A binder to this site on a bacterial VRR-NUC domain-containing protein faces a mixed chemical problem. A short strand and a neighbouring helix present nonpolar side chains among lysines, glutamates and an arginine. Covering the former can release ordered water, but burying the latter without a partner costs solvation energy.

Target sequence: MSNGVVEGFNPAKKPKKREFKIEDYLKEQVEKIGGKCYKFVSPGYDGMPDRIVVFSGCVIFVETKRPGKKPRALQKIRLEELQMQGVITAVVSTKKEADFIVDFLSTRYWRT

Starting nanobody (VHH) sequence: QVQLQESGGGLVQPGGSLRLSCAASGRTFSTYNMSWFRQAPGKEREFVAVALRNGGSTFYADSVQGRFTVSRDDAKNTVYLQMNSLKPEDTAVYYCAISRALTLSDELLYWGQGTQVTVSS

Structure prediction before any mutation:
């Protein structure tokens, strides 16, 4: 886990080998372009995507997974329900996939 | 039950144009994102373009931006790729793919059979 405020402090501290977390990477990259990446919690509805990404009027519900993992059956159902309502959904498990979503978002800023 | 069939590939000279089509059979696909990918010999399959559901948004790989145009006709369950200003580097098998989520994951995409595009003088 990284914290921008803490980064400048840690020279006195041996680097901890933090596990790479795609959700942290996604959040960081979204914030670099001026967007927001919120944790999404929906009490009473299991399997909902775990992130809401927003930028310049574009909203994407994102399910993050470890590399090589797929959404479980209930997660797939929730993604489909959101898509049927016209919401953009995404599944992200790698840096390349996160970068793809961020590149998509960045093009929304200039759309008419 | 879902079948995707690409057509329109072929041999073309550099600077030329081709239009690929991908017809989806089965139920409606108006709720799916419809995408094009390509794979050149010895290379990994790469994203080319996507037409999101609702006939609106498109998004392109940098390498084809400004030269290729993706469009869809939901009444015909068909997605098109208009390819202009073709270069030898565009030589590849082109695949159409559909998914509900915006994704690059092979496991979440339903793939067509592919059509060969060869750009050579």
């Amino acid at each position: 886990m990284s914290n921008g405020v803490v980064e400048g402090f840690n020279p006195a501290k041996k680097p901890k080998k933090r596990e790479f977390k795609i959700e942290d990477y996604l959040k960081e990259q979204v914030e670099k372009i001026g967007g927001k990446c919120y944790k999404f919690v929906s009490p009473g509805y299991d399997g909902m995507p775990d992130r809401i990404v927003v930028f310049s009027g574009c909203v994407i519900f994102v399910e993050t997974k470890r590399p090589g993992k797929k959404p479980r059956a209930l997660q797939k159902i929730r993604l489909e329900e959101l898509q049927m309502q016209g919401v953009i959904t995404a599944v992200v498990s790698t840096k390349k996939e996160a970068d793809f979503i961020v590149d998509f978002l960045s093009t929304r800023y200039w759309r008419t | 039950q879902v079948q995707l069939q690409e057509s329109g590939g072929g041999l073309v000279q550099p600077g030329g144009s081709l239009r690929l089509s991908c017809a989806a059979s089965g139920r409606t696909f108006s709720t799916y994102n419809m995408s094009w990918f390509r794979q050149a010999p010895g290379k990994e399959r790469e994203f080319v373009a996507v037409a999101l559901r609702n006939g609106g948004s498109t998004f392109y790989a940098d390498s084809v931006q400004g030269r290729f145009t993706v469009s869809r006709d939901d009444a015909k369950n068909t997605v098109y790729l208009q390819m202009n200003s073709l270069k030898p580097e565009d030589t590849a098998v082109y695949y159409c793919a559909i998914s509900r989520a915006l994704t690059l994951s092979d496991e979440l995409l339903y793939w067509g059979q592919g059509t060969q595009v060869t750009v050579s003088s």

Residues are numbered sequentially along each chain, not by an antibody scheme, and all edits were to the binder. Every structure and outcome described here was computed rather than measured. The starting design served as the first lead.

## Variant 1: L102M and E107Y

In the binder's CDR3, Leu102 formed a backbone hydrogen bond with target Thr89 and lay against Phe100, Ile101 and Phe104, while Glu107 touched target Lys70. Editing both was predicted to impair binding severely. No reliable complex emerged, so the loss could not be assigned to either edit.

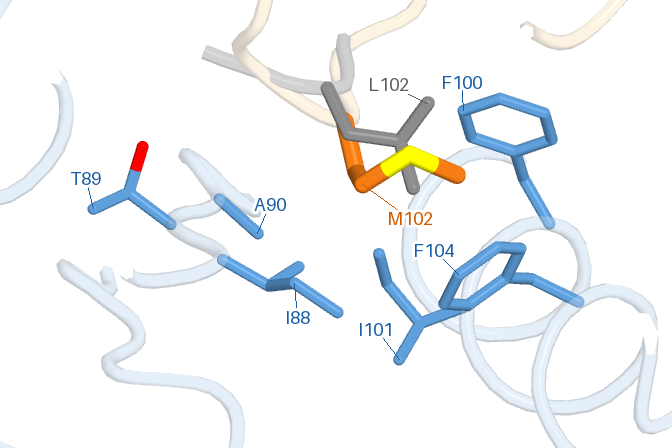
L102M is shown near target Thr89, Phe100 and Phe104, with the old side chain gray, the new one orange and target residues blue. Each close-up shows one of several predicted models, with close polar atoms joined by dashes; the text counts only contacts that most of the models share.

## Variant 2: F59V and L104W

Binder Phe59, in CDR2, covered the target helix at Phe100, Asp103, Phe104 and Thr107; Leu104, in CDR3, met Lys96, Glu97 and Phe100. Predicted affinity was far lower, and the binder could not be placed with confidence. Valine may have covered too little, or tryptophan demanded too much room.

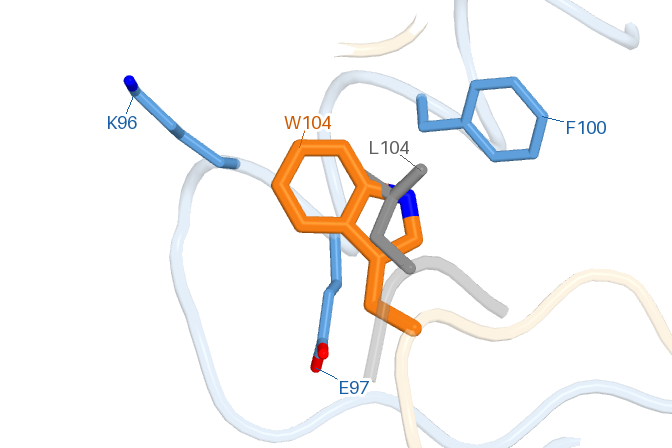
L104W is shown with target Lys96, Glu97 and Phe100.

## Variant 3: F29L

Phe29, in the binder's CDR1, had no persistent target contact. Its replacement was predicted to be neutral and was not retained. Leucine likewise stayed clear of the target, and a new salt bridge between binder Arg100 and target Glu80 brought no evident benefit.

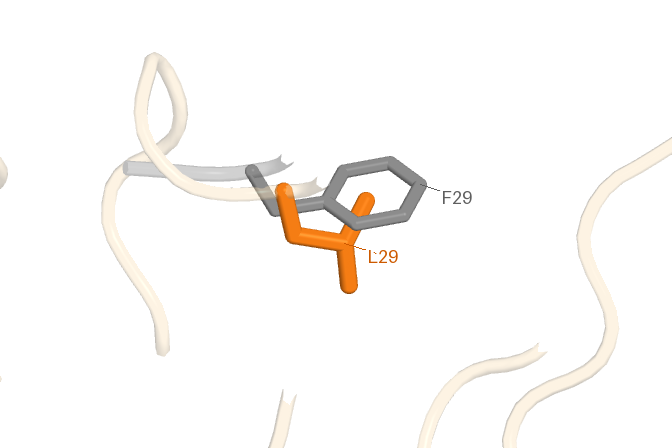
F29L is shown with no target residue close enough to draw.

## Variant 4: N33R and L108F

The binder's Asn33, in CDR1, lacked stable contacts, whereas Leu108, in CDR3, rested on target Val91. The modelled interface deteriorated sharply, leaving no dependable pose. Both edits added bulk and one added charge, but their effects could not be separated.

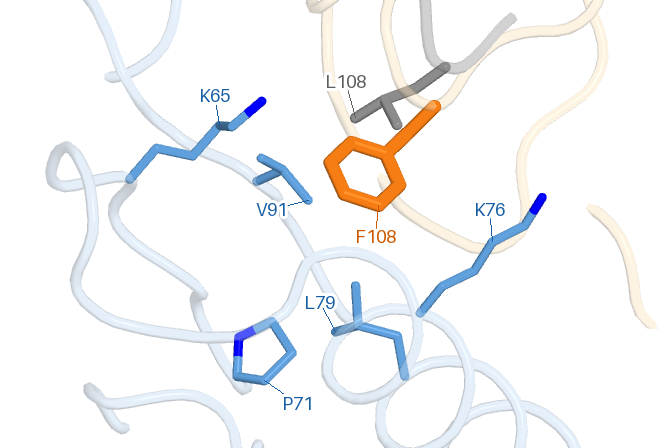
L108F is shown with target Pro71, Leu79 and Val91.

## Variant 5: L104D

This edit placed aspartate where binder Leu104 had touched target Lys96, Glu97 and Phe100. It was predicted to be strongly deleterious, and the binding mode became uncertain. A carboxylate beside Phe100 would probably be costly to desolvate and might repel Glu97.

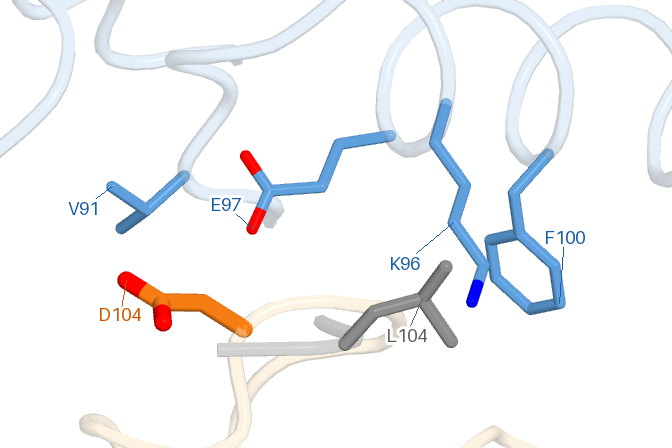
L104D is shown with target Val91, Lys96, Glu97 and Phe100.

## Variant 6: L104E

Glutamate, one methylene longer, replaced the same leucine beside target Lys96, Glu97 and Phe100. This was expected to reduce affinity greatly, and no credible arrangement was found. The loss with both acids suggested that the position needed nonpolar character, despite the nearby lysine.

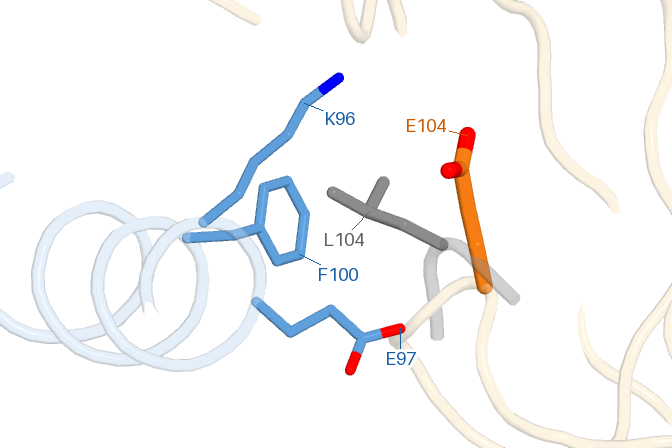
L104E is shown with target Lys96, Glu97 and Phe100.

## Variant 7: A101L

Binder Ala101, in CDR3, reached only Ala90 on the target strand. Leucine was predicted to improve binding, and this variant became the current lead. The new side chain contacted target Leu79, Thr89, Ala90 and Val91, while binder Leu102 gained Ile88. Leucine probably filled nonpolar space that a methyl group had left vacant.

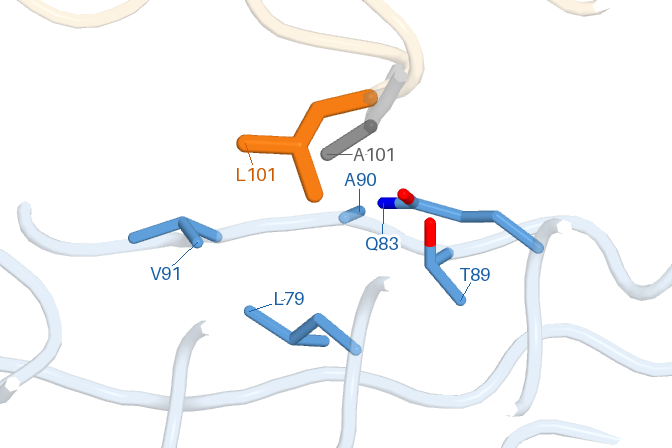
A101L is shown with target Leu79, Thr89, Ala90 and Val91.

## Variant 8: L52Y and L108F

Binder Leu52, in CDR2, bridged target Ile88 and Phe104, and Leu108 touched Val91. With aromatics at both positions, predicted affinity was much lower than for the current lead. Phe108 added target Pro71, whereas Tyr52 lost Ile88. That pattern hinted at a poor fit for Tyr52, although neither edit was isolated.

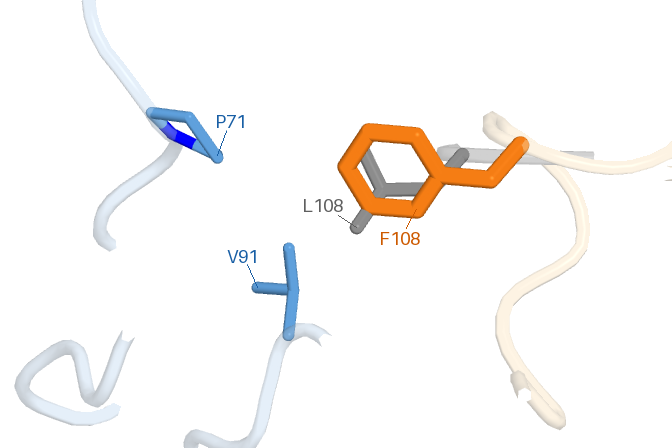
L108F is shown with target Pro71 and Val91.

## Variant 9: R53Y

Arg53, in the binder's CDR2, hydrogen-bonded to the backbone of target Gln83. Tyrosine left predicted affinity essentially unchanged and was not adopted. It preserved that bond and leaned against Gln83 and Gly86, while binder Thr31 gained a backbone hydrogen bond to Gln83. A positive charge therefore appeared dispensable here.

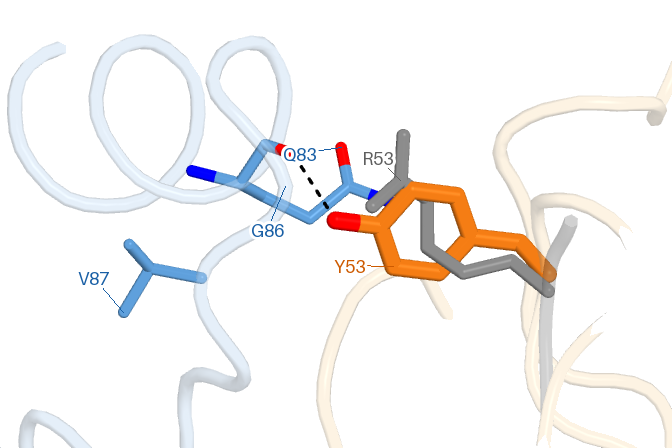
R53Y is shown with target Gln83, Gly86 and Val87.

## Variant 10: F59Y and L102M

Binder Phe59 spanned the target helix from Phe100 to Thr107, and Leu102 sat among Ile88, Phe100, Ile101 and Phe104. These chemically modest edits were predicted to impair binding heavily. Tyr59 retained only Phe104; Met102 kept the Thr89 backbone bond but lost Ile88. The added hydroxyl may have displaced the ring, though methionine could also have contributed.

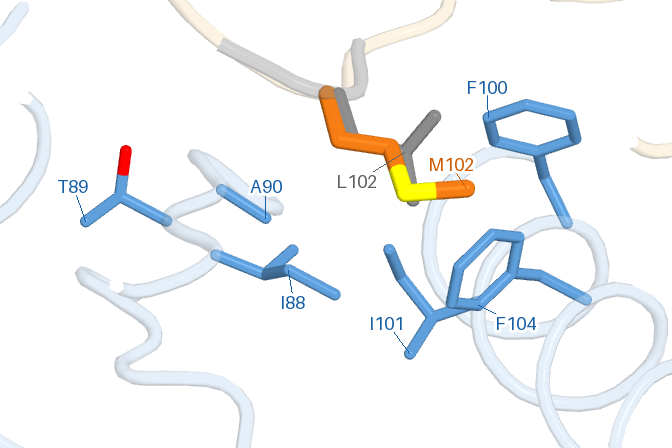
L102M is shown with target Ile88, Thr89, Phe100, Ile101 and Phe104.

## Variant 11: N54K and L108Y

The binder's Asn54, in CDR2, made no lasting contact, and Leu108 met only target Val91. Together the edits were expected to enhance affinity, and both entered the current lead. Lys54 remained unengaged, while Tyr108 reached target Pro71 as well as Val91. Aromatic rings pair well with proline, which offered a plausible explanation, but a contribution from Lys54 could not be excluded.

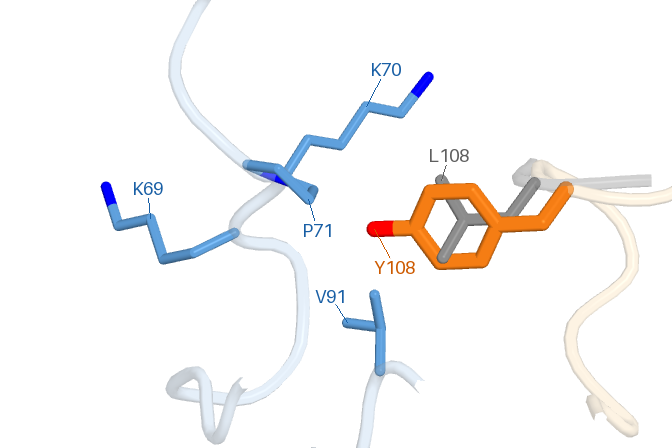
L108Y is shown with target Lys69, Lys70, Pro71 and Val91.

## Variant 12: R53W

In the current lead, binder Arg53 bonded to the target's Gln83 backbone and touched Gly86. Tryptophan was predicted to be highly deleterious. It kept Gly86, which binder Lys54 now also touched, but the hydrogen bond disappeared, as did the contact of binder Thr31 with target Met84. Unlike tyrosine, the indole apparently could not present a suitably placed polar group.

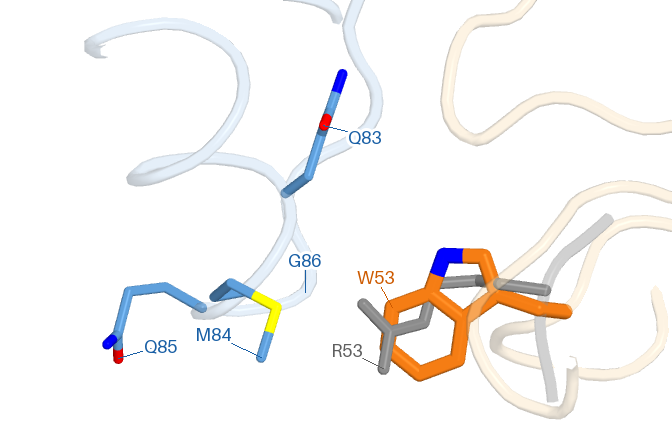
R53W is shown with target Gln83, Met84 and Gly86.

## Variant 13: L101E

Binder Leu101 lay along target Thr89, Ala90 and Val91. With glutamate, the modelled interface deteriorated. Only Thr89 remained in contact, and binder Glu107 lost target Lys70. Contacts gained by binder Arg100 with Glu80 and Leu104 with Glu97 did not compensate, probably because a charge suited the nonpolar patch poorly.

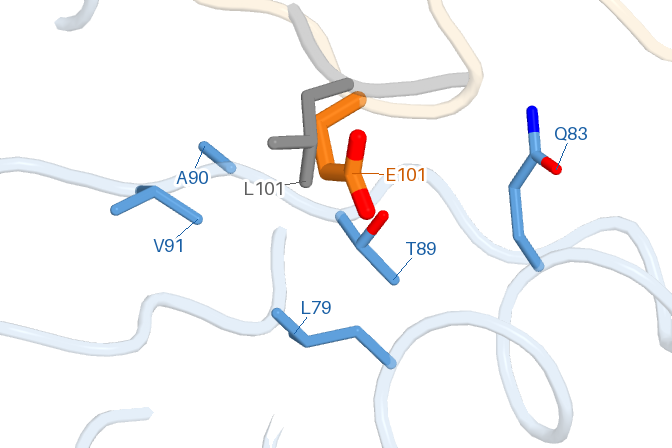
L101E is shown with target Leu79, Thr89, Ala90 and Val91.

## Variant 14: F59L and L101V

These edits shrank binder Phe59, on the target's Phe100–Thr107 stretch, and Leu101, on Thr89–Val91. Predicted affinity fell steeply. Leu59 held only Phe104, Val101 lost Ala90, and binder Ser57 and Thr58 no longer hydrogen-bonded to target Arg108. Reduced coverage may have loosened CDR2, although the edits were not tested separately.

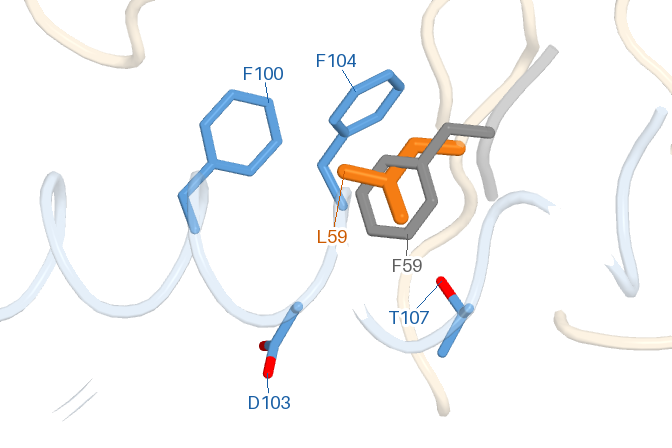
F59L is shown with target Phe100, Asp103, Phe104 and Thr107.

## Variant 15: L102F and Y108N

Binder Leu102 occupied the space between target Ile88 and the helix, while Tyr108 covered Pro71 and Val91. The pair of edits was expected to reduce affinity drastically, and no trustworthy complex was obtained. Crowding by phenylalanine and loss of the tyrosine ring were both possible causes.

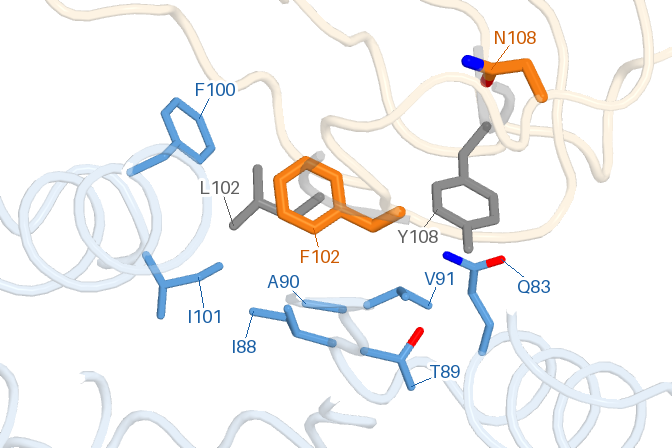
L102F and Y108N are shown with target Ile88, Thr89, Val91, Phe100 and Ile101.

## Variant 16: L102S

Serine alone replaced binder Leu102, which had touched target Ile88, Phe100, Ile101 and Phe104. Binding was predicted to be greatly impaired, with the pose unresolved. Serine could in principle still form the Thr89 backbone bond, so the loss probably reflected removal of the hydrophobic side chain.

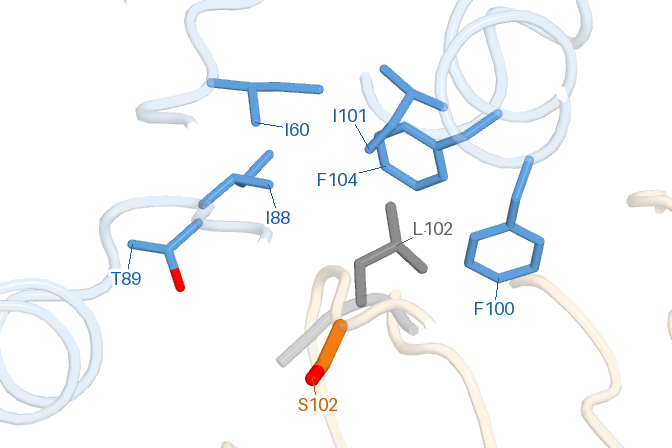
L102S is shown with target Ile60, Ile88, Phe100, Ile101 and Phe104.

## Variant 17: L104I

In the current lead, binder Leu104 contacted target Lys96 and Phe100. Its isomer was predicted to be beneficial and was retained. Ile104 kept both partners and regained Glu97, suggesting that branching nearer the backbone fitted the helix better without sacrificing hydrophobicity.

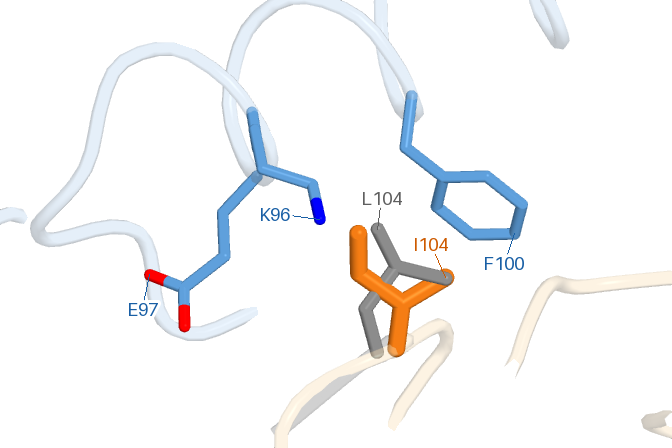
L104I is shown with target Lys96, Glu97 and Phe100.

## The resulting design and its site

Variant 17, carrying N54K, A101L, L104I and L108Y, was the best overall, with far higher predicted affinity than the starting design. Its confidently modelled interface also included a salt bridge from binder Glu44 to target Lys96 and a hydrogen bond from binder Ser105 to target Glu97.

Final sequence: QVQLQESGGGLVQPGGSLRLSCAASGRTFSTYNMSWFRQAPGKEREFVAVALRKGGSTFYADSVQGRFTVSRDDAKNTVYLQMNSLKPEDTAVYYCAISRLLTISDEYLYWGQGTQVTVSS

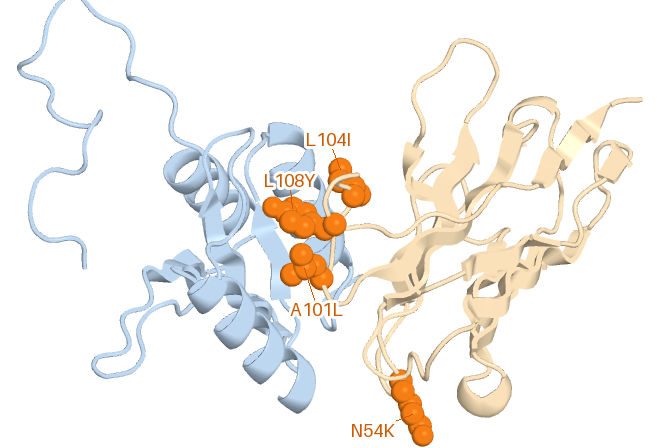
The final complex is shown with the target pale blue, the binder pale orange and side chains that differ from the start as orange spheres.

The predictions favored closely fitted nonpolar side chains in CDR3: leucine at 101 along target Thr89–Val91, leucine at 102 between Ile88 and the helix, and isoleucine at 104 beside Phe100. On evidence from paired edits only, they also favored tyrosine at 108 against target Pro71 and Val91, and keeping Leu52 and Phe59 of CDR2 against Phe104 and its neighbours.

Around this core, the favored designs preserved hydrogen bonds from binder Leu102 to target Thr89, from Ser57 and Thr58 to Arg108, and from arginine or tyrosine at 53 to the Gln83 backbone. The clearest choices to avoid, by prediction, were acids at binder positions 101 and 104, serine at 102 and tryptophan at 53.